Researcher: The target is the ParE toxin of the parDE type II toxin-antitoxin system from an unclassified Butyrivibrio.

Target sequence: MNVFEVKATTQAEEQIREIAYHISVTLQAPDAAAAMLDDLDEAFETISKNPERQFLVEEEPWHSEGVRKIKVKNYLVYFWIDIEHAAVQVTGVCYAKRDQKKFLSKMDLH

Starting nanobody, numbered sequentially: QVQLQESGGGLVQAGGSLRLSCAASGISLKYFNGAWYRQTPGKQRERIAIITKDGNTNYVDSVKGRFTISRDDAKNTMYLQMNSLIPEDTAVYYCNLEYDGPRLFVEFWGRGTQVTVSS

Here is the predicted structure of the unmutated complex.
Amino acid sequence: MNVFEVKATTQAEEQIREIAYHISVTLQAPDAAAAMLDDLDEAFETISKNPERQFLVEEEPWHSEGVRKIKVKNYLVYFWIDIEHAAVQVTGVCYAKRDQKKFLSKMDLH
Amino acid sequence: QVQLQESGGGLVQAGGSLRLSCAASGISLKYFNGAWYRQTPGKQRERIAIITKDGNTNYVDSVKGRFTISRDDAKNTMYLQMNSLIPEDTAVYYCNLEYDGPRLFVEFWGRGTQVTVSS
């Protein structure tokens, strides 16, 4: 079984921290913030092992760029596969009901 | 914003003691491992003490037996008790919280507090 190293862009890392802050403080649910981190970790494990099984983003230019997504409860994780380095680059993490076209338009790939 | 605020640093004579505090806001400490790092000018930041969310501790040899890390999850605060201080302990001390899963790593840093040990 090929196992890919999971990396995240600086932007994606900040998005994870912002979601954790929002759940913990704004929603007053620190237990749910910790659960979200566990869910993301499980999703990262899934894309480490089976990244090619995840659907490509349909919108261009991300489809042609090879950007994929995995749904994690109420969140989407965007990534692409760096075959040369045997790695998965996570580029975005966001609430799934957010305007995804707007989110993608501001997403850093590197 | 998640904030980690250190306090308790300052100037102390060799052989003295200080207690550093790290107050977390915007996140609940109990779900994270805690750590103290220190940095002297021109050197890399070094982890000197860790306390897991389950309460297990570990120290680098240079502070073992002199420093004690602890946590009070109810107060959302982590501590470093520093005894038998020597001039070599002079550094900026940073608190750190981390989520360290098999694939996901998330950390938060404090701004740092200066500790100066005079001979």

Modeller: All structures and changes in binding here are predictions, not measurements.

Researcher: Does G26A/Y99K/E107Y/F108Y in the nanobody damage binding?

Modeller: It does; predicted binding suffers badly. In the starting design, Y99 in CDR3 lies against the target's L37, D38 and D41, hydrogen-bonding to D38 and the L37 backbone. F108 rests on target R17, while G26 and E107 make only glancing contact. The mutant has no reliable pose. Losing Y99's ring is a plausible cause, but it isn't tested separately.

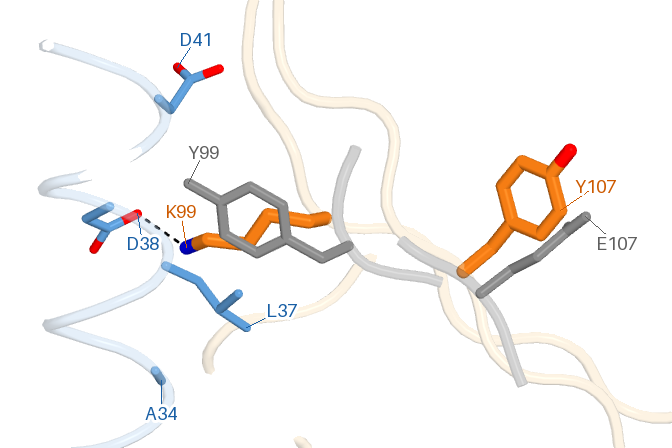
Y99K and E107Y near target L37, D38 and D41, with old side chains gray, new ones orange and target residues blue. Only one of the repeated predictions is pictured each time, with dashes for its possible hydrogen bonds; the text goes by what most predictions agree on, which may be fewer bonds.

Researcher: Does L104I make a better or a worse binder?

Modeller: A far worse one, by prediction. L104 in CDR3 nestles against target L37, D41 and F44, and its backbone hydrogen-bonds to D41. With isoleucine, no convincing complex forms. The two are equally greasy, so branching closer to the backbone probably spoils the fit.

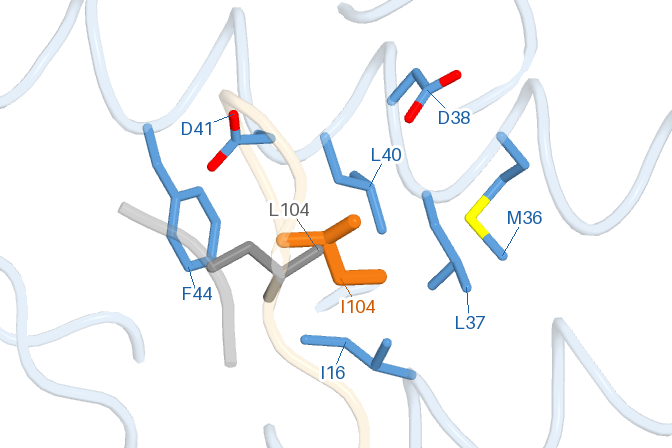
L104I laid onto the earlier pose, near target L37, D41 and F44.

Researcher: How does K30N/L104F/V106S/E107G change affinity?

Modeller: It is predicted to lower it sharply, leaving the pose uncertain. Phenylalanine may be too bulky for L104's place, and serine offers less surface than V106 laid against target R17. K30 and E107 only brushed the target. Any of these mutations could contribute.

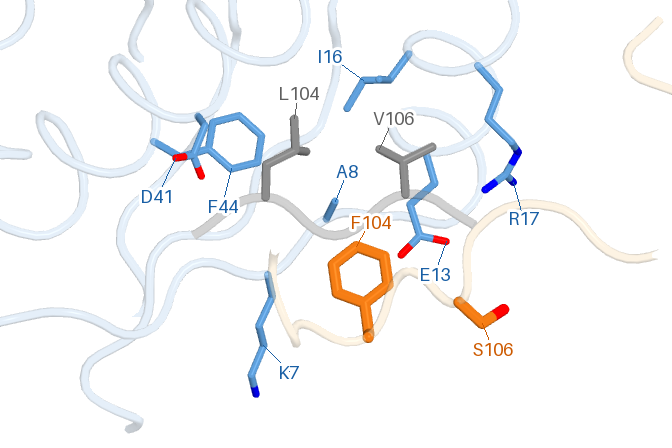
L104F and V106S laid onto the earlier pose, near target R17, D41 and F44.

Researcher: Assess whether P102Q damages binding.

Modeller: It doesn't; predicted binding improves. P102 in CDR3 only grazed target D41, whereas Q102 hydrogen-bonds to it through the backbone. Proline lacks a backbone NH, so replacing it probably supplies a donor for that carboxylate. Although Y99 loses its packing against target D38, this becomes the best design so far and the base for further mutations.

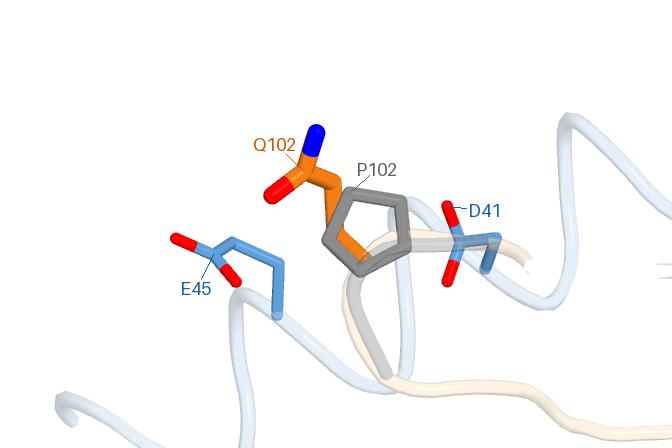
P102Q beside target D41 and E45.

Researcher: Is G26L/Y31F/G101D/F108Y better or worse than that?

Modeller: Far worse in the prediction, with no dependable pose. Y31 in CDR1 covered target P30, D31 and A34 and hydrogen-bonded to D31, which phenylalanine's side chain cannot do. G101D also puts an acid near target D41. Both are plausible costs, though neither is isolated.

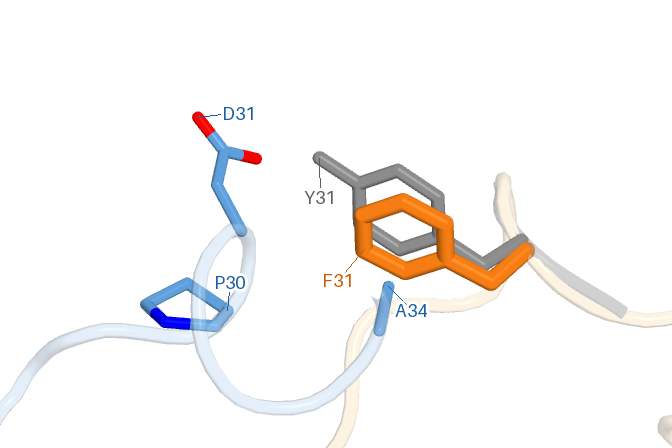
Y31F laid onto the earlier pose, near target P30, D31 and A34.

Researcher: What does Y99R/G101V do to affinity?

Modeller: It is expected to lower it greatly, and no clear pose emerges. Arginine might seem suited to the target's D38 and D41, but it gives up the ring that lay on L37. Valine may also strain a loop that had a flexible glycine at 101.

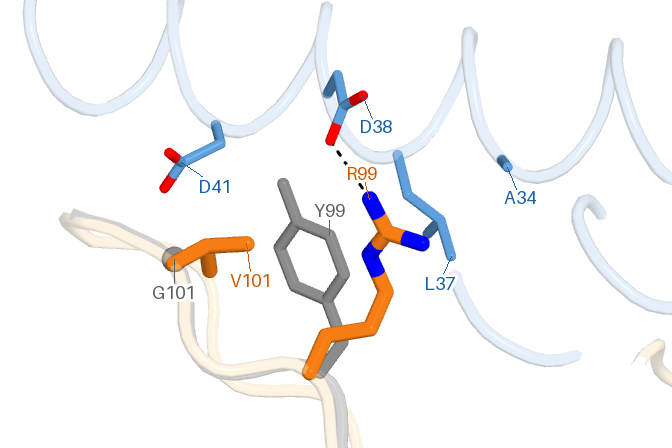
Y99R and G101V near target L37, D38 and D41.

Researcher: Does Y31V/G101R/R103Y/F108E harm binding?

Modeller: It does; modelled binding drops steeply, without a credible pose. R103 in CDR3 lay along target F44, E45 and S48, forming a salt bridge with E45 and a hydrogen bond to S48. Tyrosine cannot supply that charge. The rings at binder positions 31 and 108 go too, so the cause is unresolved.

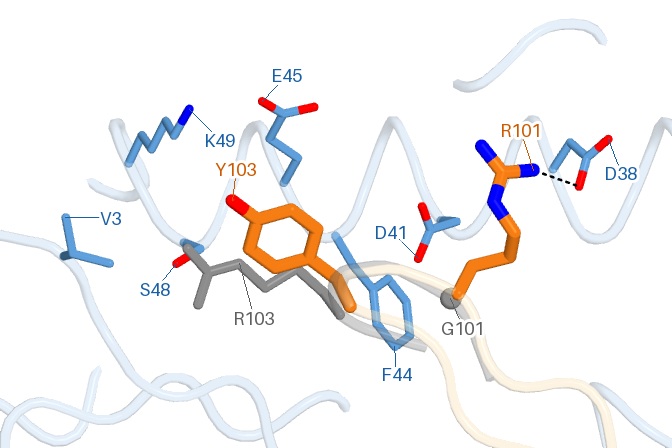
R103Y and G101R near target D41, F44, E45 and S48.

Researcher: Would S28P/Y31E/Y99I/V106F give a better or a worse binder?

Modeller: A much worse one, as computed, and its placement is uncertain. The mutant loses the tyrosines that hydrogen-bonded to target D31 and D38, and brings an acid toward D31. The proline in CDR1 and the larger side chain at 106 may add to the cost.

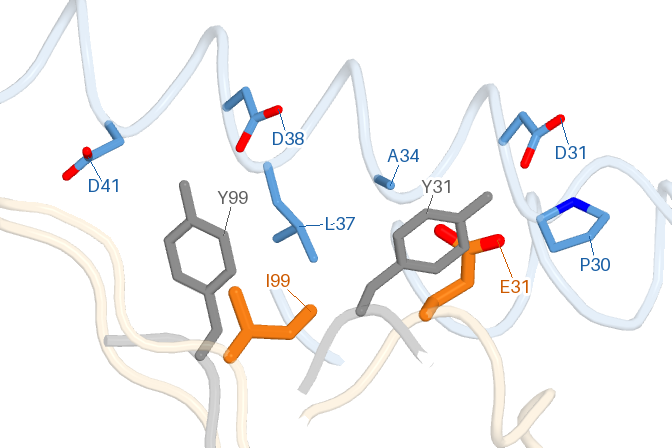
Y99I and Y31E near target D31, A34, L37 and D38.

Researcher: How does Y31I/F32Q/Y99W/G101D affect affinity?

Modeller: Predicted affinity falls a long way, with no trustworthy pose. The binder's F32 and Y99 both leaned on target L37. Glutamine is a polar partner for that leucine, and tryptophan is larger than tyrosine and lacks its hydroxyl. These effects can't be separated from the other mutations.

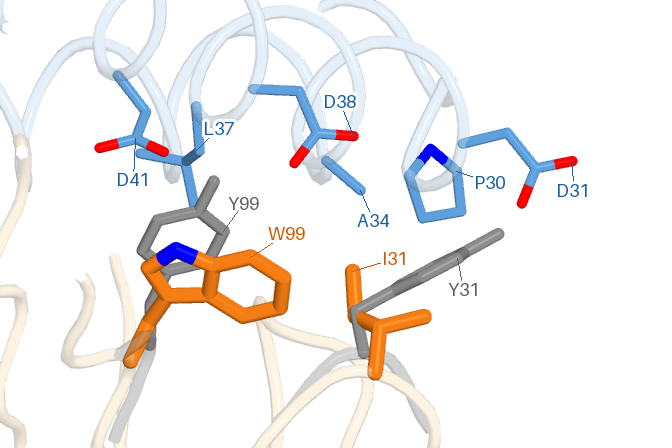
Y99W and Y31I laid onto the earlier pose, near target D31, A34, L37 and D38.

Researcher: Assess whether L104K damages binding.

Modeller: It does, severely, in the prediction, and no pose is well supported. Lysine could in principle pair with target D41, but it brings a charge to the spot between L37 and F44. Taken with the isoleucine and phenylalanine mutants, this suggests the site needs both leucine's greasiness and its shape.

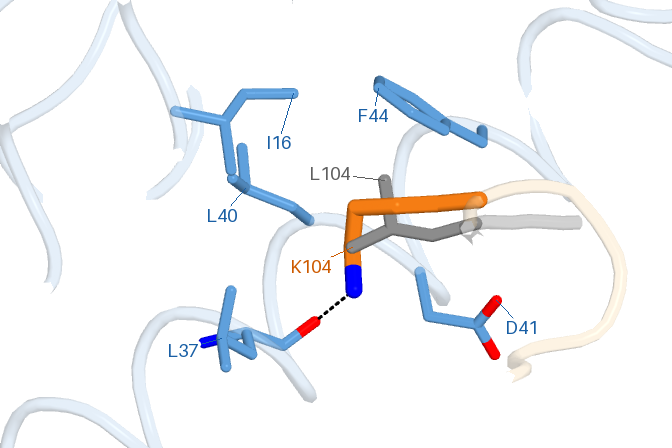
L104K near target L37, D41 and F44.

Researcher: Is Y31I alone better or worse?

Modeller: Far worse, by prediction. Isoleucine touches target A33 and A34, but the hydrogen bond to D31 and the packing on P30 and D31 disappear. The binder's Y99 also loses its packing against target D41. Hydrophobic contact alone apparently cannot replace tyrosine's reach and hydroxyl.

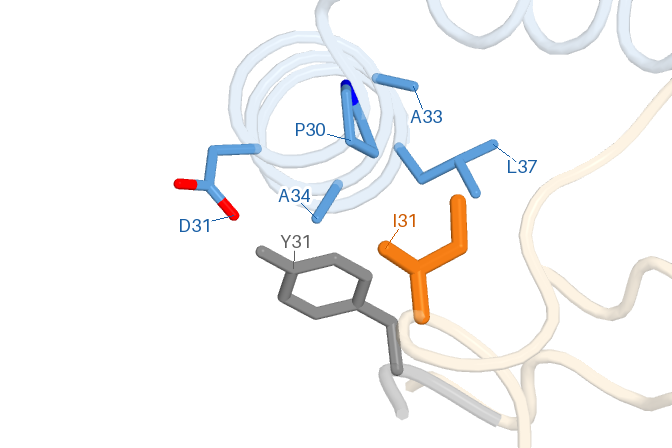
Y31I near target P30, D31, A33 and A34.

Researcher: How does G26V/V106Y change affinity?

Modeller: It is predicted to lower it greatly, with no settled pose. G26 in CDR1 skimmed target Y21, S24 and V25, and V106 rested on R17. Valine may distort the loop at 26, or tyrosine may be too large at 106; the contacts don't say which.

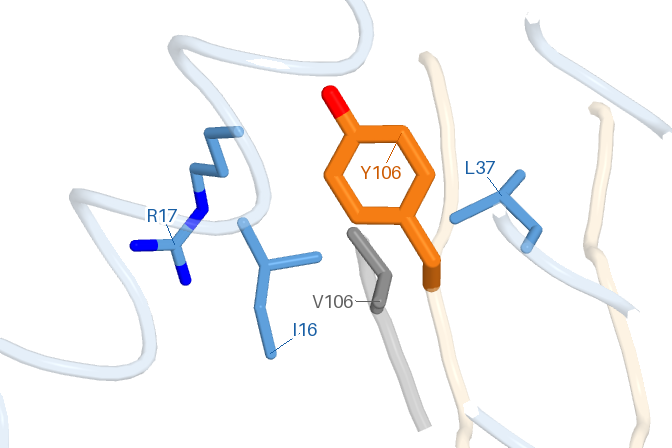
V106Y near target I16, R17 and L37.

Researcher: Does V106I/E107Q damage binding?

Modeller: It doesn't; computed binding improves. I106 keeps valine's contact with target R17 and also reaches E13 and I16. Q107 makes a backbone hydrogen bond to R17, which E107 merely grazed, though binder I27 loses its packing on target A20. Either gain could explain the result. Both mutations join P102Q in the best design so far.

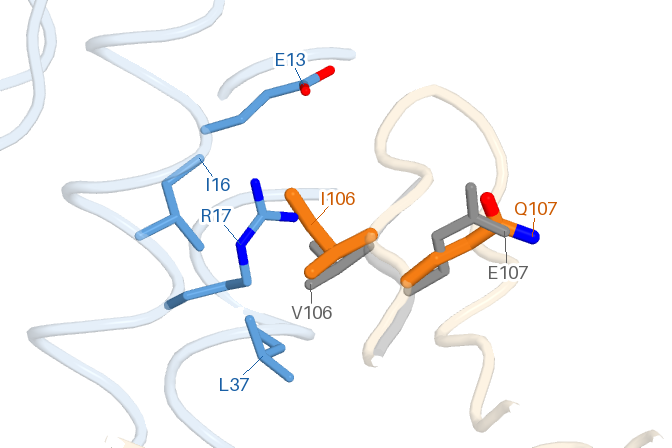
V106I and E107Q near target E13, I16 and R17.

Researcher: Does S28A make it better or worse?

Modeller: Neither; predicted binding stays comparable. S28 in CDR1 just brushes target P30, and alanine brushes P30 and S24, so the hydroxyl seems dispensable. The best design so far keeps its serine.

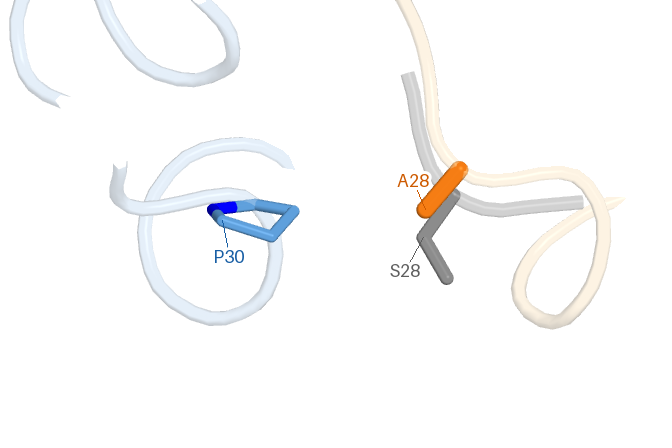
S28A beside target P30.

Researcher: What does Y31E/I106V do to affinity?

Modeller: Modelled affinity drops sharply. E31 still touches target A34, but sets a negative charge beside D31, where tyrosine made a hydrogen bond. V106 gives up target E13 and I16, and Q107 loses its bond to R17. Regained contacts, from Y99 to target D38 and from R103 to S48, don't compensate. Repulsion probably matters, but the return to valine may contribute.

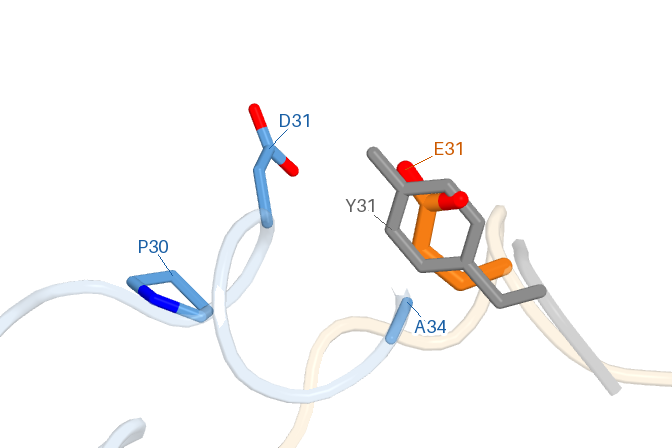
Y31E near target P30, D31 and A34.

Researcher: Assess whether G26Y/Y31L/Y99R/I106V damages binding.

Modeller: It does; predicted binding suffers heavily, and no reliable pose remains. The tyrosines bonded to target D31 and D38 are both removed, the side chain at 106 shrinks, and a ring replaces glycine at 26. That fits the earlier losses without singling out a cause.

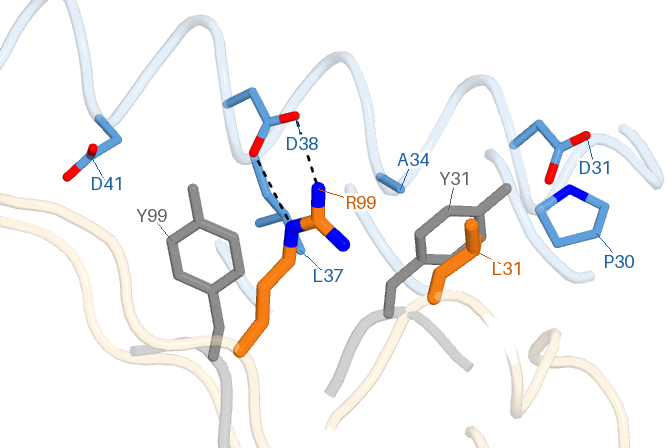
Y99R and Y31L near target D31, A34, L37 and D38.

Researcher: Does I27Y/S28A/F32Y/D54E give a better or a worse binder?

Modeller: A better one, by prediction, and all these mutations are kept. I27 only skimmed target A20 and S24, whereas Y27 lies against S24 and V25. A28 now sits on target P30, Y32 keeps phenylalanine's contact with L37, and E54 in CDR2 makes no lasting contact. Elsewhere, R103 regains its bond to target S48 and F108 reaches A20, while I106 leaves R17. Fuller CDR1 packing may explain the gain, but no one mutation can be credited, and S28A alone made little difference.

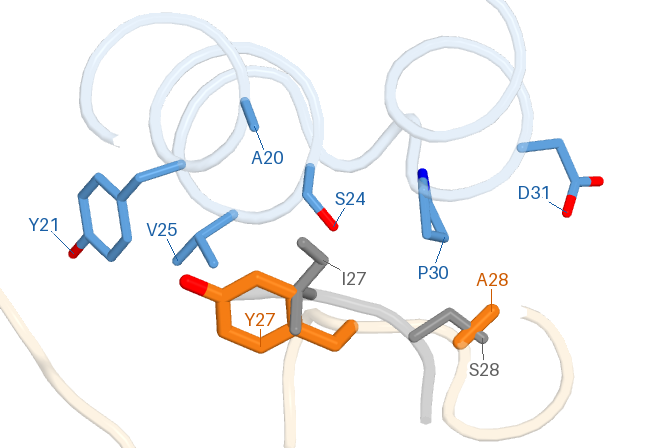
I27Y and S28A near target A20, S24, V25 and P30.

Researcher: Which design is best overall?

Modeller: That one, carrying I27Y/S28A/F32Y/D54E/P102Q/V106I/E107Q. It is predicted to bind far better than the start, with a confidently modelled interface.

Final sequence: QVQLQESGGGLVQAGGSLRLSCAASGYALKYYNGAWYRQTPGKQRERIAIITKEGNTNYVDSVKGRFTISRDDAKNTMYLQMNSLIPEDTAVYYCNLEYDGQRLFIQFWGRGTQVTVSS

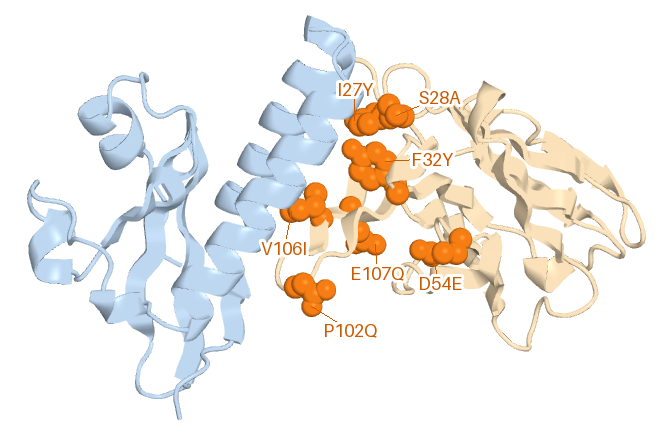
The whole final complex, with the target pale blue, the binder pale orange and side chains that differ from the start as orange spheres.

Researcher: What does this target want from a binder?

Modeller: The predictions favor CDR1 and CDR3 covering a helical surface that mixes greasy patches with acids. The clearest needs are leucine at binder position 104, against target L37 and F44, and tyrosine at 31, bonded to target D31. A non-proline residue at 102 lets the backbone join those of 103 and 104 in bonding to target D41.

They also favor keeping Y99 against target L37 and D38, R103 paired with E45, and rings at 32 and 108, though these were changed only in combinations. Gains came with isoleucine at 106 plus glutamine at 107, near target E13, I16 and R17, and with the group including tyrosine at 27, against S24 and V25.

They disfavor a different shape or a charge at 104, and an aliphatic or acidic residue at 31. Every mutant replacing G26 or G101 also fared badly, always alongside other mutations, so keeping those glycines is the cautious choice.